Engineer: What surface of the target does this binder cover? The target is a peptidase C-terminal archaeal/bacterial domain-containing protein from Brevibacillus formosus, possibly just one domain of it.

Target sequence: MFKNMLRNVLCASAVISALTFGSQAAFANDIVQNQEKQSSAGGQIQAIKNQKDSVKPLYDYIWFRCTGLTNAHGWQTTFYNAKLTVNFTRTVTLQVNQTGNSPDVEYIIFKENGSTGGPTYLQARGSGPFLRQFVLEPGTYFVQYINYSKEPVDIYGTLS

Starting minibinder, 93 residues: MSDYDEIFSKYVEKFKSSDDEKAKKLIKKINDFYKSLKSTEDKRRLIALVAFVAQLPDGKTAENIVKTMKLYINSVGLSEESKEKLLKILDEA

A model of the two together, with the target as the first chain:
């Protein structure tokens, strides 16, 4: 019997850029995509050239997910795997879906090496989808989240 | 509320391993401040800030704690009264 040993928390996060990767998704904890795994190929140089002509993505988004998150696991962060680049002041949407028995999750957007100037959090009590929008200035952002409940929660979220 | 107090104390314990005596004194003051909070919302906001600081890879010196808490204090949404009190504690560290 393994129910009490069911799982430690499993979390992942990644960034997806609309222009930079086409539609390639990255897997945060186990997948590291080097830009030049088979470098020097002429076709890949041409794709890199298109990116280097100062075409910045119109927007990024990051996704994050956790399975079995409880208050014993502490806060989780996308800081090391997925950061959102905001190139001009715009509305950014935090959208989450969480499932569990009485989850009590708080999601906070932090600006890397800066201040958001005001509160940038979402309180999500109970299962279901939650959504909140924030006007963010240019910068690099990441998400921290904490389940305050001893009951595990499964989370899928995006910041875009 | 007791669930929040338990969670908060777990993060405060992460500073007990610090070799910096100023950091230990600072964390004790922050813990006393937490106990003085009457609002559940302010308690949650302080937990979020302390949790972030406690789990960063930077050293847990008083200087790093003050710098990091000041940088992120606005994002967590403490009430203005509680934010002013916390900033005063950080300024005196």
């Amino acid at each position: 019997m393994f129910k009490n040993m069911l799982r430690n928390v499993l979390c992942a996060s990644a960034v997806i850029s609309a222009l930079t990767f086409g539609s390639q998704a990255a897997f945060a904890n186990d997948i590291v995509q080097n830009q030049e795994k088979q470098s020097s190929a002429g076709g890949q140089i041409q794709a890199i050239k298109n990116q280097k002509d100062s075409v910045k993505p119109l927007y990024d988004y990051i996704w994050f997910r956790c399975t079995g998150l409880t208050n014993a696991h502490g806060w989780q962060t996308t800081f090391y795997n997925a950061k959102l680049t905001v190139n001009f002041t715009r509305t950014v949407t935090l959208q989450v879906n969480q499932t569990g028995n009485s989850p009590d999750v708080e999601y906070i957007i932090f600006k890397e090496n800066g201040s958001t100037g005001g509160p940038t959090y979402l309180q999500a009590r109970g299962s279901g989808p939650f959504l909140r929008q924030f006007v963010l200035e240019p910068g690099t952002y990441f998400v921290q989240y904490i389940n305050y409940s001893k009951e595990p929660v499964d989370i899928y979220g995006t910041l875009s | 509320m007791s669930d929040y107090d338990e969670i908060f104390s777990k993060y405060v314990e992460k500073f007990k391993s610090s070799d910096d005596e100023k950091a230990k004194k600072l964390i004790k003051k922050i813990n006393d401040f937490y106990k003085s909070l009457k609002s559940t919302e302010d308690k949650r906001r302080l937990i979020a800030l302390v949790a972030f600081v406690a789990q960063l890879p930077d050293g847990k010196t008083a200087e790093n704690i003050v710098k990091t808490m000041k940088l992120y204090i606005n994002s967590v949404g403490l009430s203005e009264e509680s934010k002013e009190k916390l900033l005063k504690i950080l300024d005196e560290a």

Analyst: It covers a face of beta strands, their neighbouring loops and a short helix. The target presents aromatic rings at Trp75, Phe110, Phe142 and Tyr148, and a charged patch at Asp104, Glu106 and Arg125. The binder lays helix 3 across the strands, with helix 1 by the target's Trp75 and Tyr148 and helix 4 by its Phe110. Every structure and binding outcome here comes from computation, not measurement.

Engineer: For the first step, how does p.Gln55Glu + p.Asn74Asp bind compared with the start?

Analyst: It is predicted to bind more tightly and becomes the incumbent, the design that later mutations build on. In binder helix 4, Asn74 only grazes a target loop, whereas Asp74 hydrogen bonds to that loop's Ser115 and rests against Gly117. Binder Glu55, in helix 3, meets target Trp75 as the glutamine does. A carboxylate is a good partner for a serine hydroxyl, which may explain the gain, but neither mutation is tested alone.

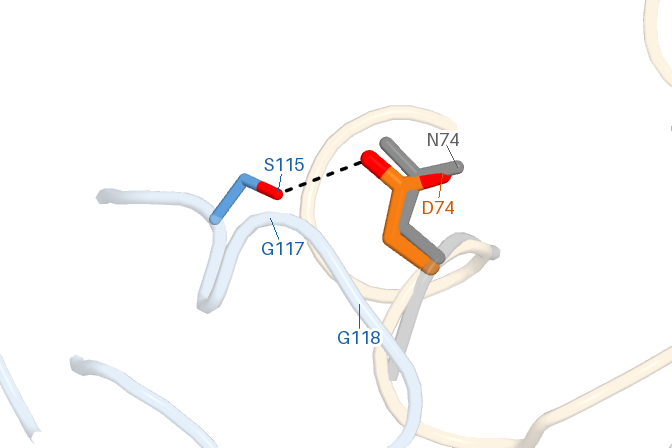
The p.Asn74Asp site with target Ser115, Gly117 and Gly118, showing the old side chain in gray, the new in orange and target residues in blue. Dashes in these pictures mark polar contacts in a single prediction; only those that persist from model to model count as bonds in the text.

Engineer: Is p.Pro57Gly + p.Ser75Arg positive, negative or null for affinity?

Analyst: Strongly negative, by prediction. Binder Arg75, in helix 4, keeps serine's partners and adds a salt bridge to target Glu137. However, the binder loses hydrogen bonds to target Gln144 and Ser115, and its loop position 57 no longer brushes target Tyr80. The long arginine may disturb the fit, or glycine may loosen a loop that proline stiffens.

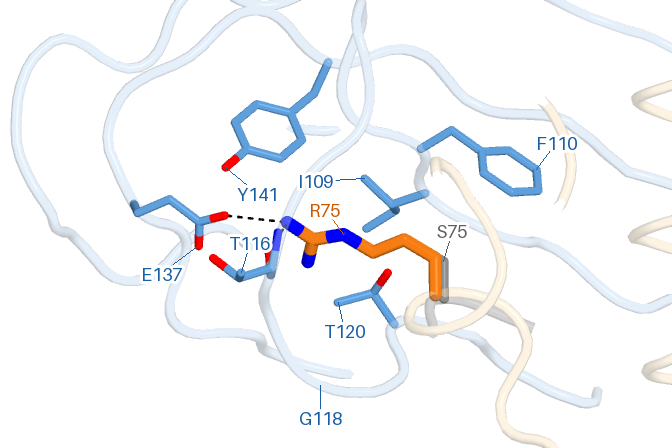
The p.Ser75Arg site with target Phe110, Thr116, Thr120 and Glu137.

Engineer: Suppose p.Arg45Ile + p.Asp74Leu goes in. Is binding predicted to drop?

Analyst: Yes, it is predicted to drop sharply. Binder Arg45, in helix 3, forms a salt bridge with target Glu106 and both hydrogen bonds to and leans on target Tyr121. Isoleucine hardly reaches the glutamate. Binder Leu74 also gives up the bond to target Ser115. Both mutations put hydrocarbon where the target offers polar partners, a likely reason for the loss.

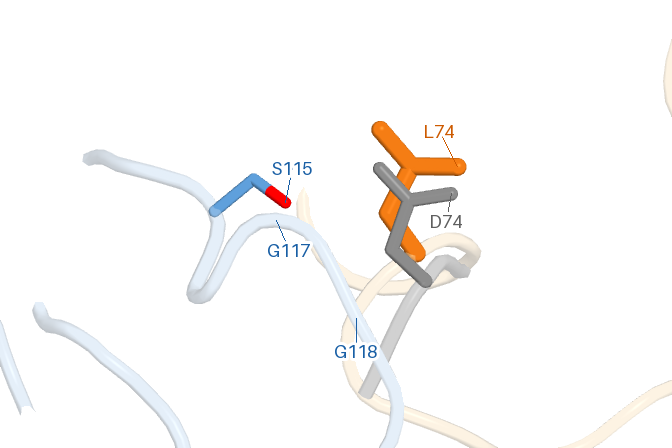
The p.Asp74Leu site with target Ser115, Gly117 and Gly118.

Engineer: Does p.Ala51Phe + p.Leu56Gln make the binder stick better?

Analyst: No, modelled binding gets worse. In binder helix 3, Phe51 keeps alanine's contact with target Trp75 and adds Gln144, while loop residue 56 loses its faint touch on target Tyr80. Elsewhere, binder Ile7, Ile47 and Tyr72 come away from target Asn71, Tyr148 and Phe142, respectively. The ring may force its neighbours to rearrange, though the glutamine could share the blame.

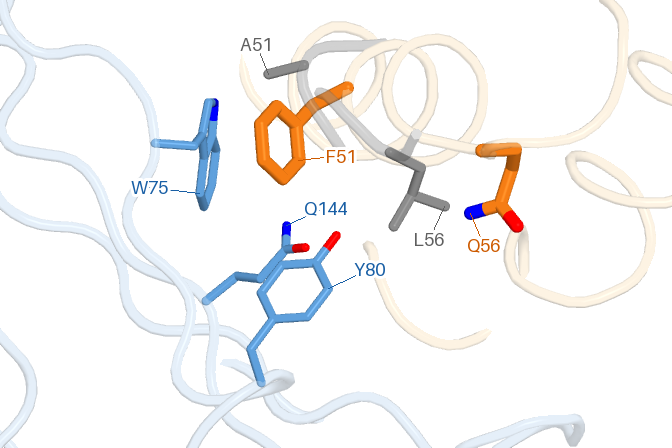
The p.Ala51Phe + p.Leu56Gln sites with target Trp75, Tyr80 and Gln144.

Engineer: How does p.Phe52Tyr + p.Tyr72Arg compare with the incumbent?

Analyst: It is predicted to bind about equally, so the incumbent stays. Binder Tyr52, in helix 3, still sits on target Phe142 and Gln144 but trades Trp75 for Phe110. Binder Arg72, in helix 4, keeps target Phe110, loses Phe142 and hydrogen bonds to the backbone of Lys111 and Glu112. Gains and losses may simply cancel.

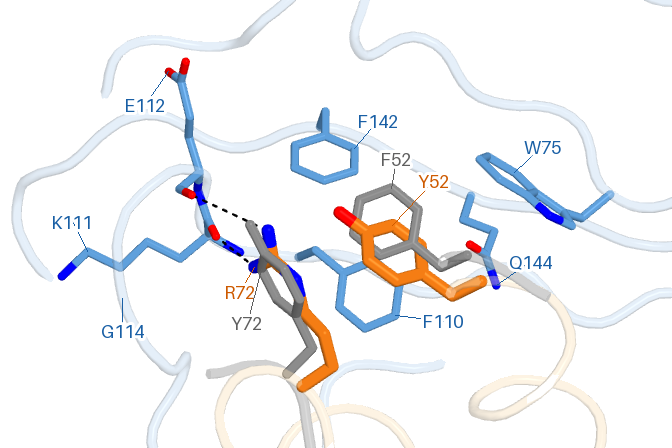
The p.Phe52Tyr + p.Tyr72Arg sites with target Trp75, Phe110, Lys111, Glu112, Phe142 and Gln144.

Engineer: How would you rate p.Phe52Leu + p.Ser75Gly for affinity?

Analyst: Positive in the prediction, and both mutations carry forward. Binder Leu52 nestles against target Phe110, Phe142 and Gln144. Binder Gly75 loses serine's contacts with target Phe110 and Thr116 but keeps the backbone hydrogen bond to Thr120, which needs no side chain. The binder also gains hydrogen bonds from Glu41 to target Gln123 and from Glu55 to target Tyr80. Leucine may fit among the rings better than another ring does, but this step cannot divide the credit.

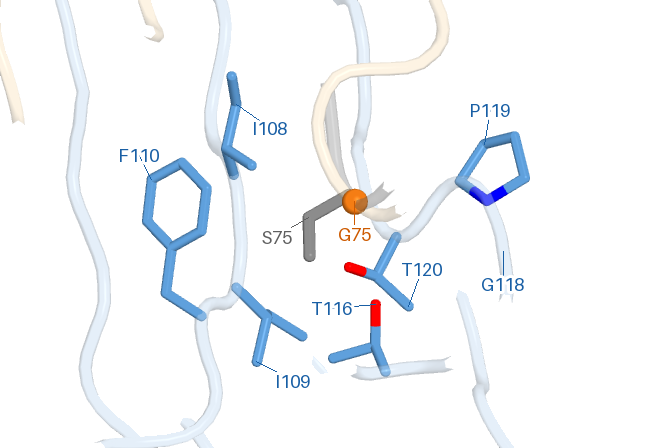
The p.Ser75Gly site with target Phe110, Thr116 and Thr120.

Engineer: With p.Arg45Gln + p.Tyr72Phe, is binding expected to fall?

Analyst: Yes, it is expected to fall a long way. Binder Gln45 reduces the salt bridge with target Glu106 to a hydrogen bond and leaves Tyr121. Binder Phe72 stays on target Phe110 but has no hydroxyl for the backbone of Asn113. Both replacements of binder Arg45 accompany large losses, suggesting that its charge and reach matter, although each comes with a second mutation.

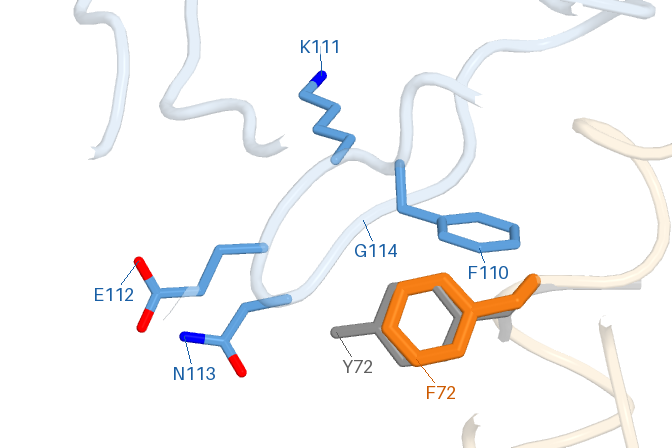
The p.Tyr72Phe site with target Phe110 and Asn113.

Engineer: Does p.Glu41Tyr + p.Leu71Met improve the grip?

Analyst: No, predicted binding stays roughly where it is, and neither is kept. In binder helix 3, Glu41 pairs with target Arg125 and Gln123, while tyrosine hydrogen bonds to target Tyr121 instead. Binder Arg44 loses its bridge to target Glu106. In binder helix 4, Met71 covers target Asn113 and Gly114 just as leucine does, so that exchange looks conservative.

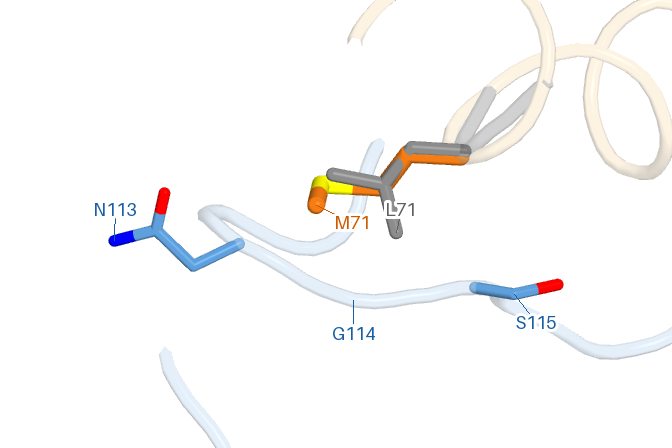
The p.Leu71Met site with target Asn113, Gly114 and Ser115.

Engineer: Describe how p.Ala48Met + p.Leu71Tyr binds next to the incumbent.

Analyst: Much the same in the model, so the incumbent holds. In binder helix 3, Ala48 touches target Trp75, whereas methionine extends to Ile108, Gln144 and Ile146. Binder Tyr71 keeps leucine's partners. Methionine suits those target isoleucines chemically, and the contacts don't explain why the extra packing brings no gain.

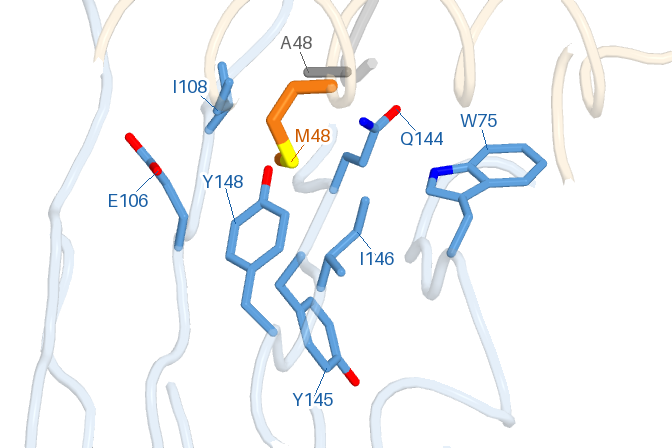
The p.Ala48Met site with target Trp75, Ile108, Gln144 and Ile146.

Engineer: Positive, negative or null for p.Arg44Trp + p.Asp74Asn?

Analyst: Heavily negative for computed affinity. Binder Arg44, in helix 3, bridges to target Asp104 and Glu106, despite the like charge of Arg125 nearby. Tryptophan retains only the contact with target Tyr148. Returning binder position 74 to asparagine also removes the bond to target Ser115. Losing the salt bridges is a plausible cause, though the reversion may contribute.

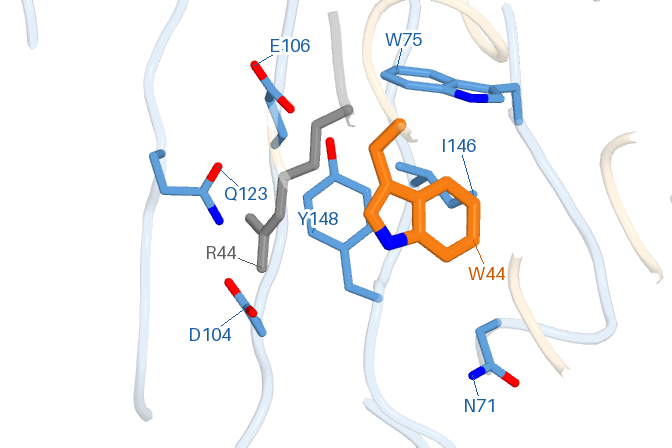
The p.Arg44Trp site with target Asp104, Glu106 and Tyr148.

Engineer: Assume p.Glu41Tyr + p.Leu52Tyr. Does predicted binding drop?

Analyst: Yes, the predicted drop is large. Binder Tyr41 gives up target Gln123 and Arg125 and this time only skims Tyr121. Binder Tyr52 has the same partners as leucine, so its contacts reveal little. Since p.Glu41Tyr is tolerated alongside p.Leu71Met, I suspect a ring at 52 fits less well than leucine. That agrees with the level step in which tyrosine replaces another ring there.

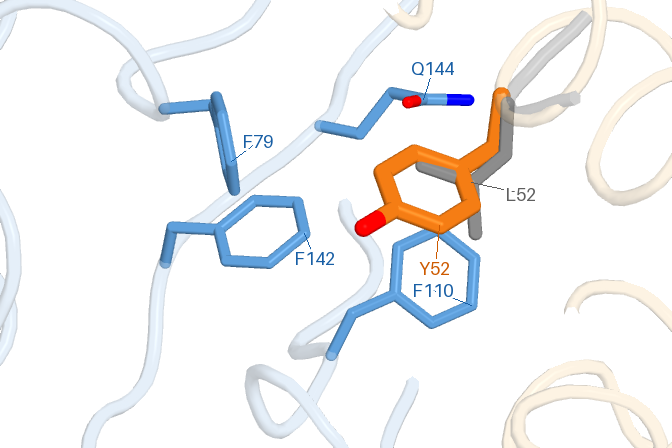
The p.Leu52Tyr site with target Phe79, Phe110, Phe142 and Gln144.

Engineer: Would p.Tyr4His + p.Ala48Asn hold the target better?

Analyst: No, it weakens predicted binding. In binder helix 1, His4 lies against target Tyr148 as tyrosine does. Binder Asn48 leaves target Trp75, touches Ile108 and hydrogen bonds to Glu106 and Tyr148, while binder Arg44 loses its salt bridge to that glutamate. The new bonds may not repay the cost of stripping water from an amide, and the smaller ring at 4 could also matter.

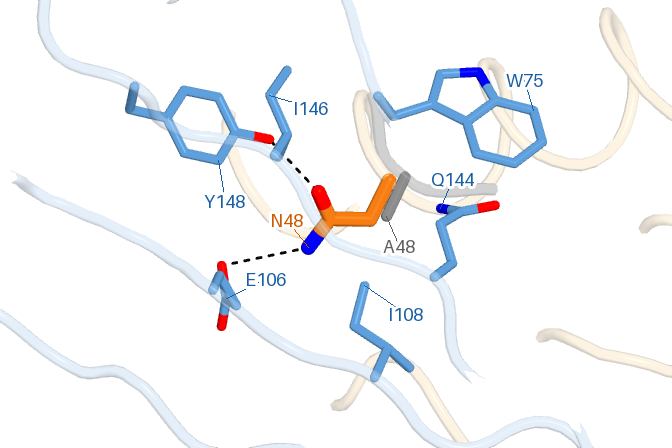
The p.Ala48Asn site with target Trp75, Glu106, Ile108 and Tyr148.

Engineer: How does p.Tyr34Phe + p.Gly75Ser bind relative to the incumbent?

Analyst: More tightly, by prediction, and it becomes the new incumbent. Restored binder Ser75 again touches target Phe110 and hydrogen bonds to Thr116, although binder Asp74 loses its hold on target Ser115 and Gly117. Position 34, in binder helix 2, makes no lasting target contact with either ring. Serine is the more visible explanation, hinting that leucine drives the earlier gain with glycine, but an indirect effect of Phe34 remains possible.

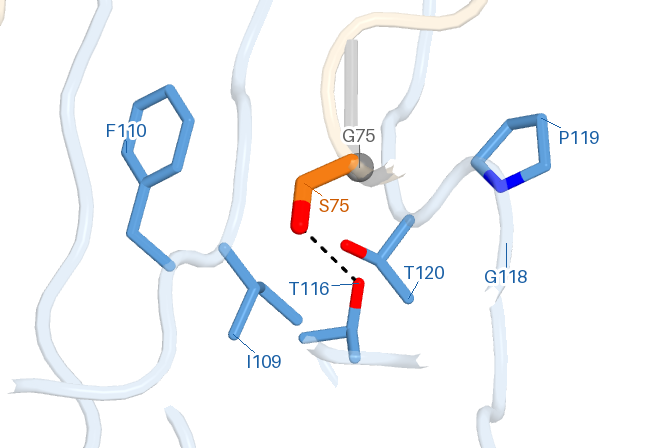
The p.Gly75Ser site with target Phe110, Thr116 and Thr120.

Engineer: What is your affinity rating for p.Leu52Val + p.Leu56Ile?

Analyst: Most likely null, as computed, so neither carries forward. Binder Val52 keeps leucine's partners, and binder Ile56 keeps target Phe79 while adding Phe142. This aromatic patch seems to accept modest swaps among branched aliphatic side chains.

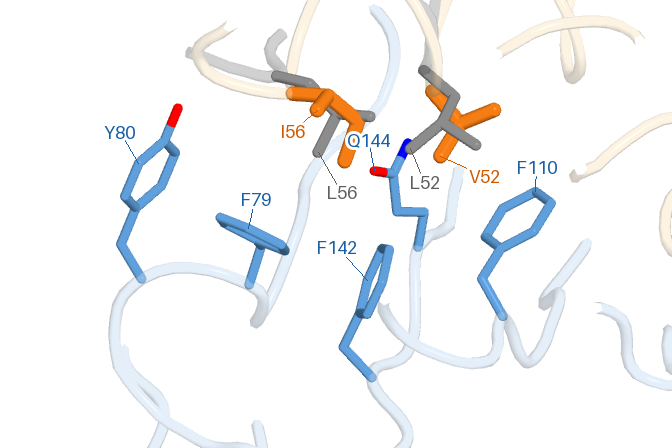
The p.Leu52Val + p.Leu56Ile sites with target Phe79, Phe110, Phe142 and Gln144.

Engineer: If p.Ala48Ile + p.Leu52Asn is introduced, is binding predicted to decline?

Analyst: Yes, it is predicted to decline. Binder Ile48 keeps target Trp75 and adds Ile108 and Phe110. Binder Asn52 gains a hydrogen bond to target Gln144 but loses Phe142. A polar amide probably suits these rings poorly, though crowding by the isoleucine cannot be excluded.

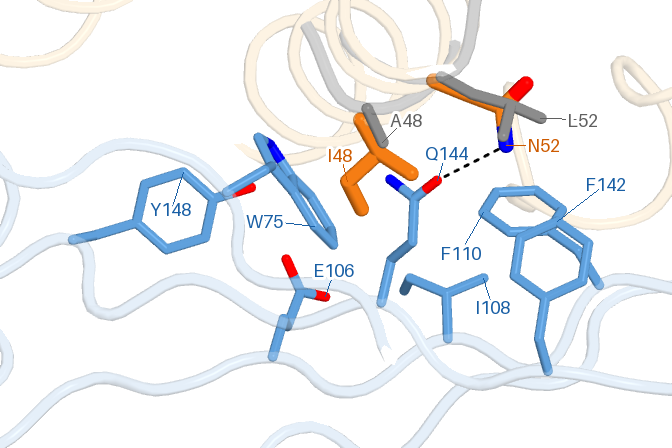
The p.Ala48Ile + p.Leu52Asn sites with target Trp75, Ile108, Phe110, Phe142 and Gln144.

Engineer: Which design is best overall?

Analyst: The one carrying p.Tyr34Phe + p.Phe52Leu + p.Gln55Glu + p.Asn74Asp, with its original Ser75 restored. It is predicted to bind far better than the start, and its interface is modelled with confidence.

Final sequence: MSDYDEIFSKYVEKFKSSDDEKAKKLIKKINDFFKSLKSTEDKRRLIALVALVAELPDGKTAENIVKTMKLYIDSVGLSEESKEKLLKILDEA

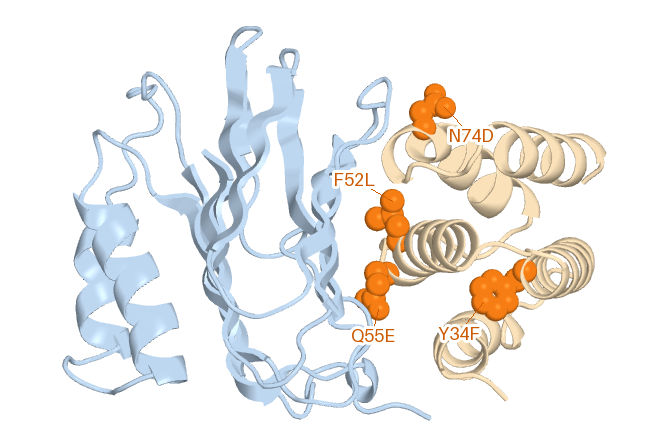
The whole final complex, with the target pale blue, the binder pale orange and side chains that differ from the start as orange spheres.

Engineer: So what does this target want from a binder?

Analyst: The predictions favor arginines at binder positions 44 and 45, facing target Asp104 and Glu106, and a branched aliphatic residue such as leucine at 52, against target Phe110 and Phe142. In binder helix 4, they favor Tyr72 and Ser75, which both touch target Phe110 and hydrogen bond to the adjoining loop. Binder Glu55 and Asp74 help as a pair, though their contacts shift between designs. Binder Tyr4 and Ile7 cover target Tyr148, while binder Tyr11, Ala48 and Ala51 cover target Trp75. Position 71 appears tolerant.

Because the mutations come in pairs, each preference is an inference. The predictions argue against replacing either arginine, putting a bulky residue at 51 or 75, returning a ring to 52, or placing asparagine at 48 or 52. They favor preserving the charge pairs and snug hydrophobic packing over simply adding contacts.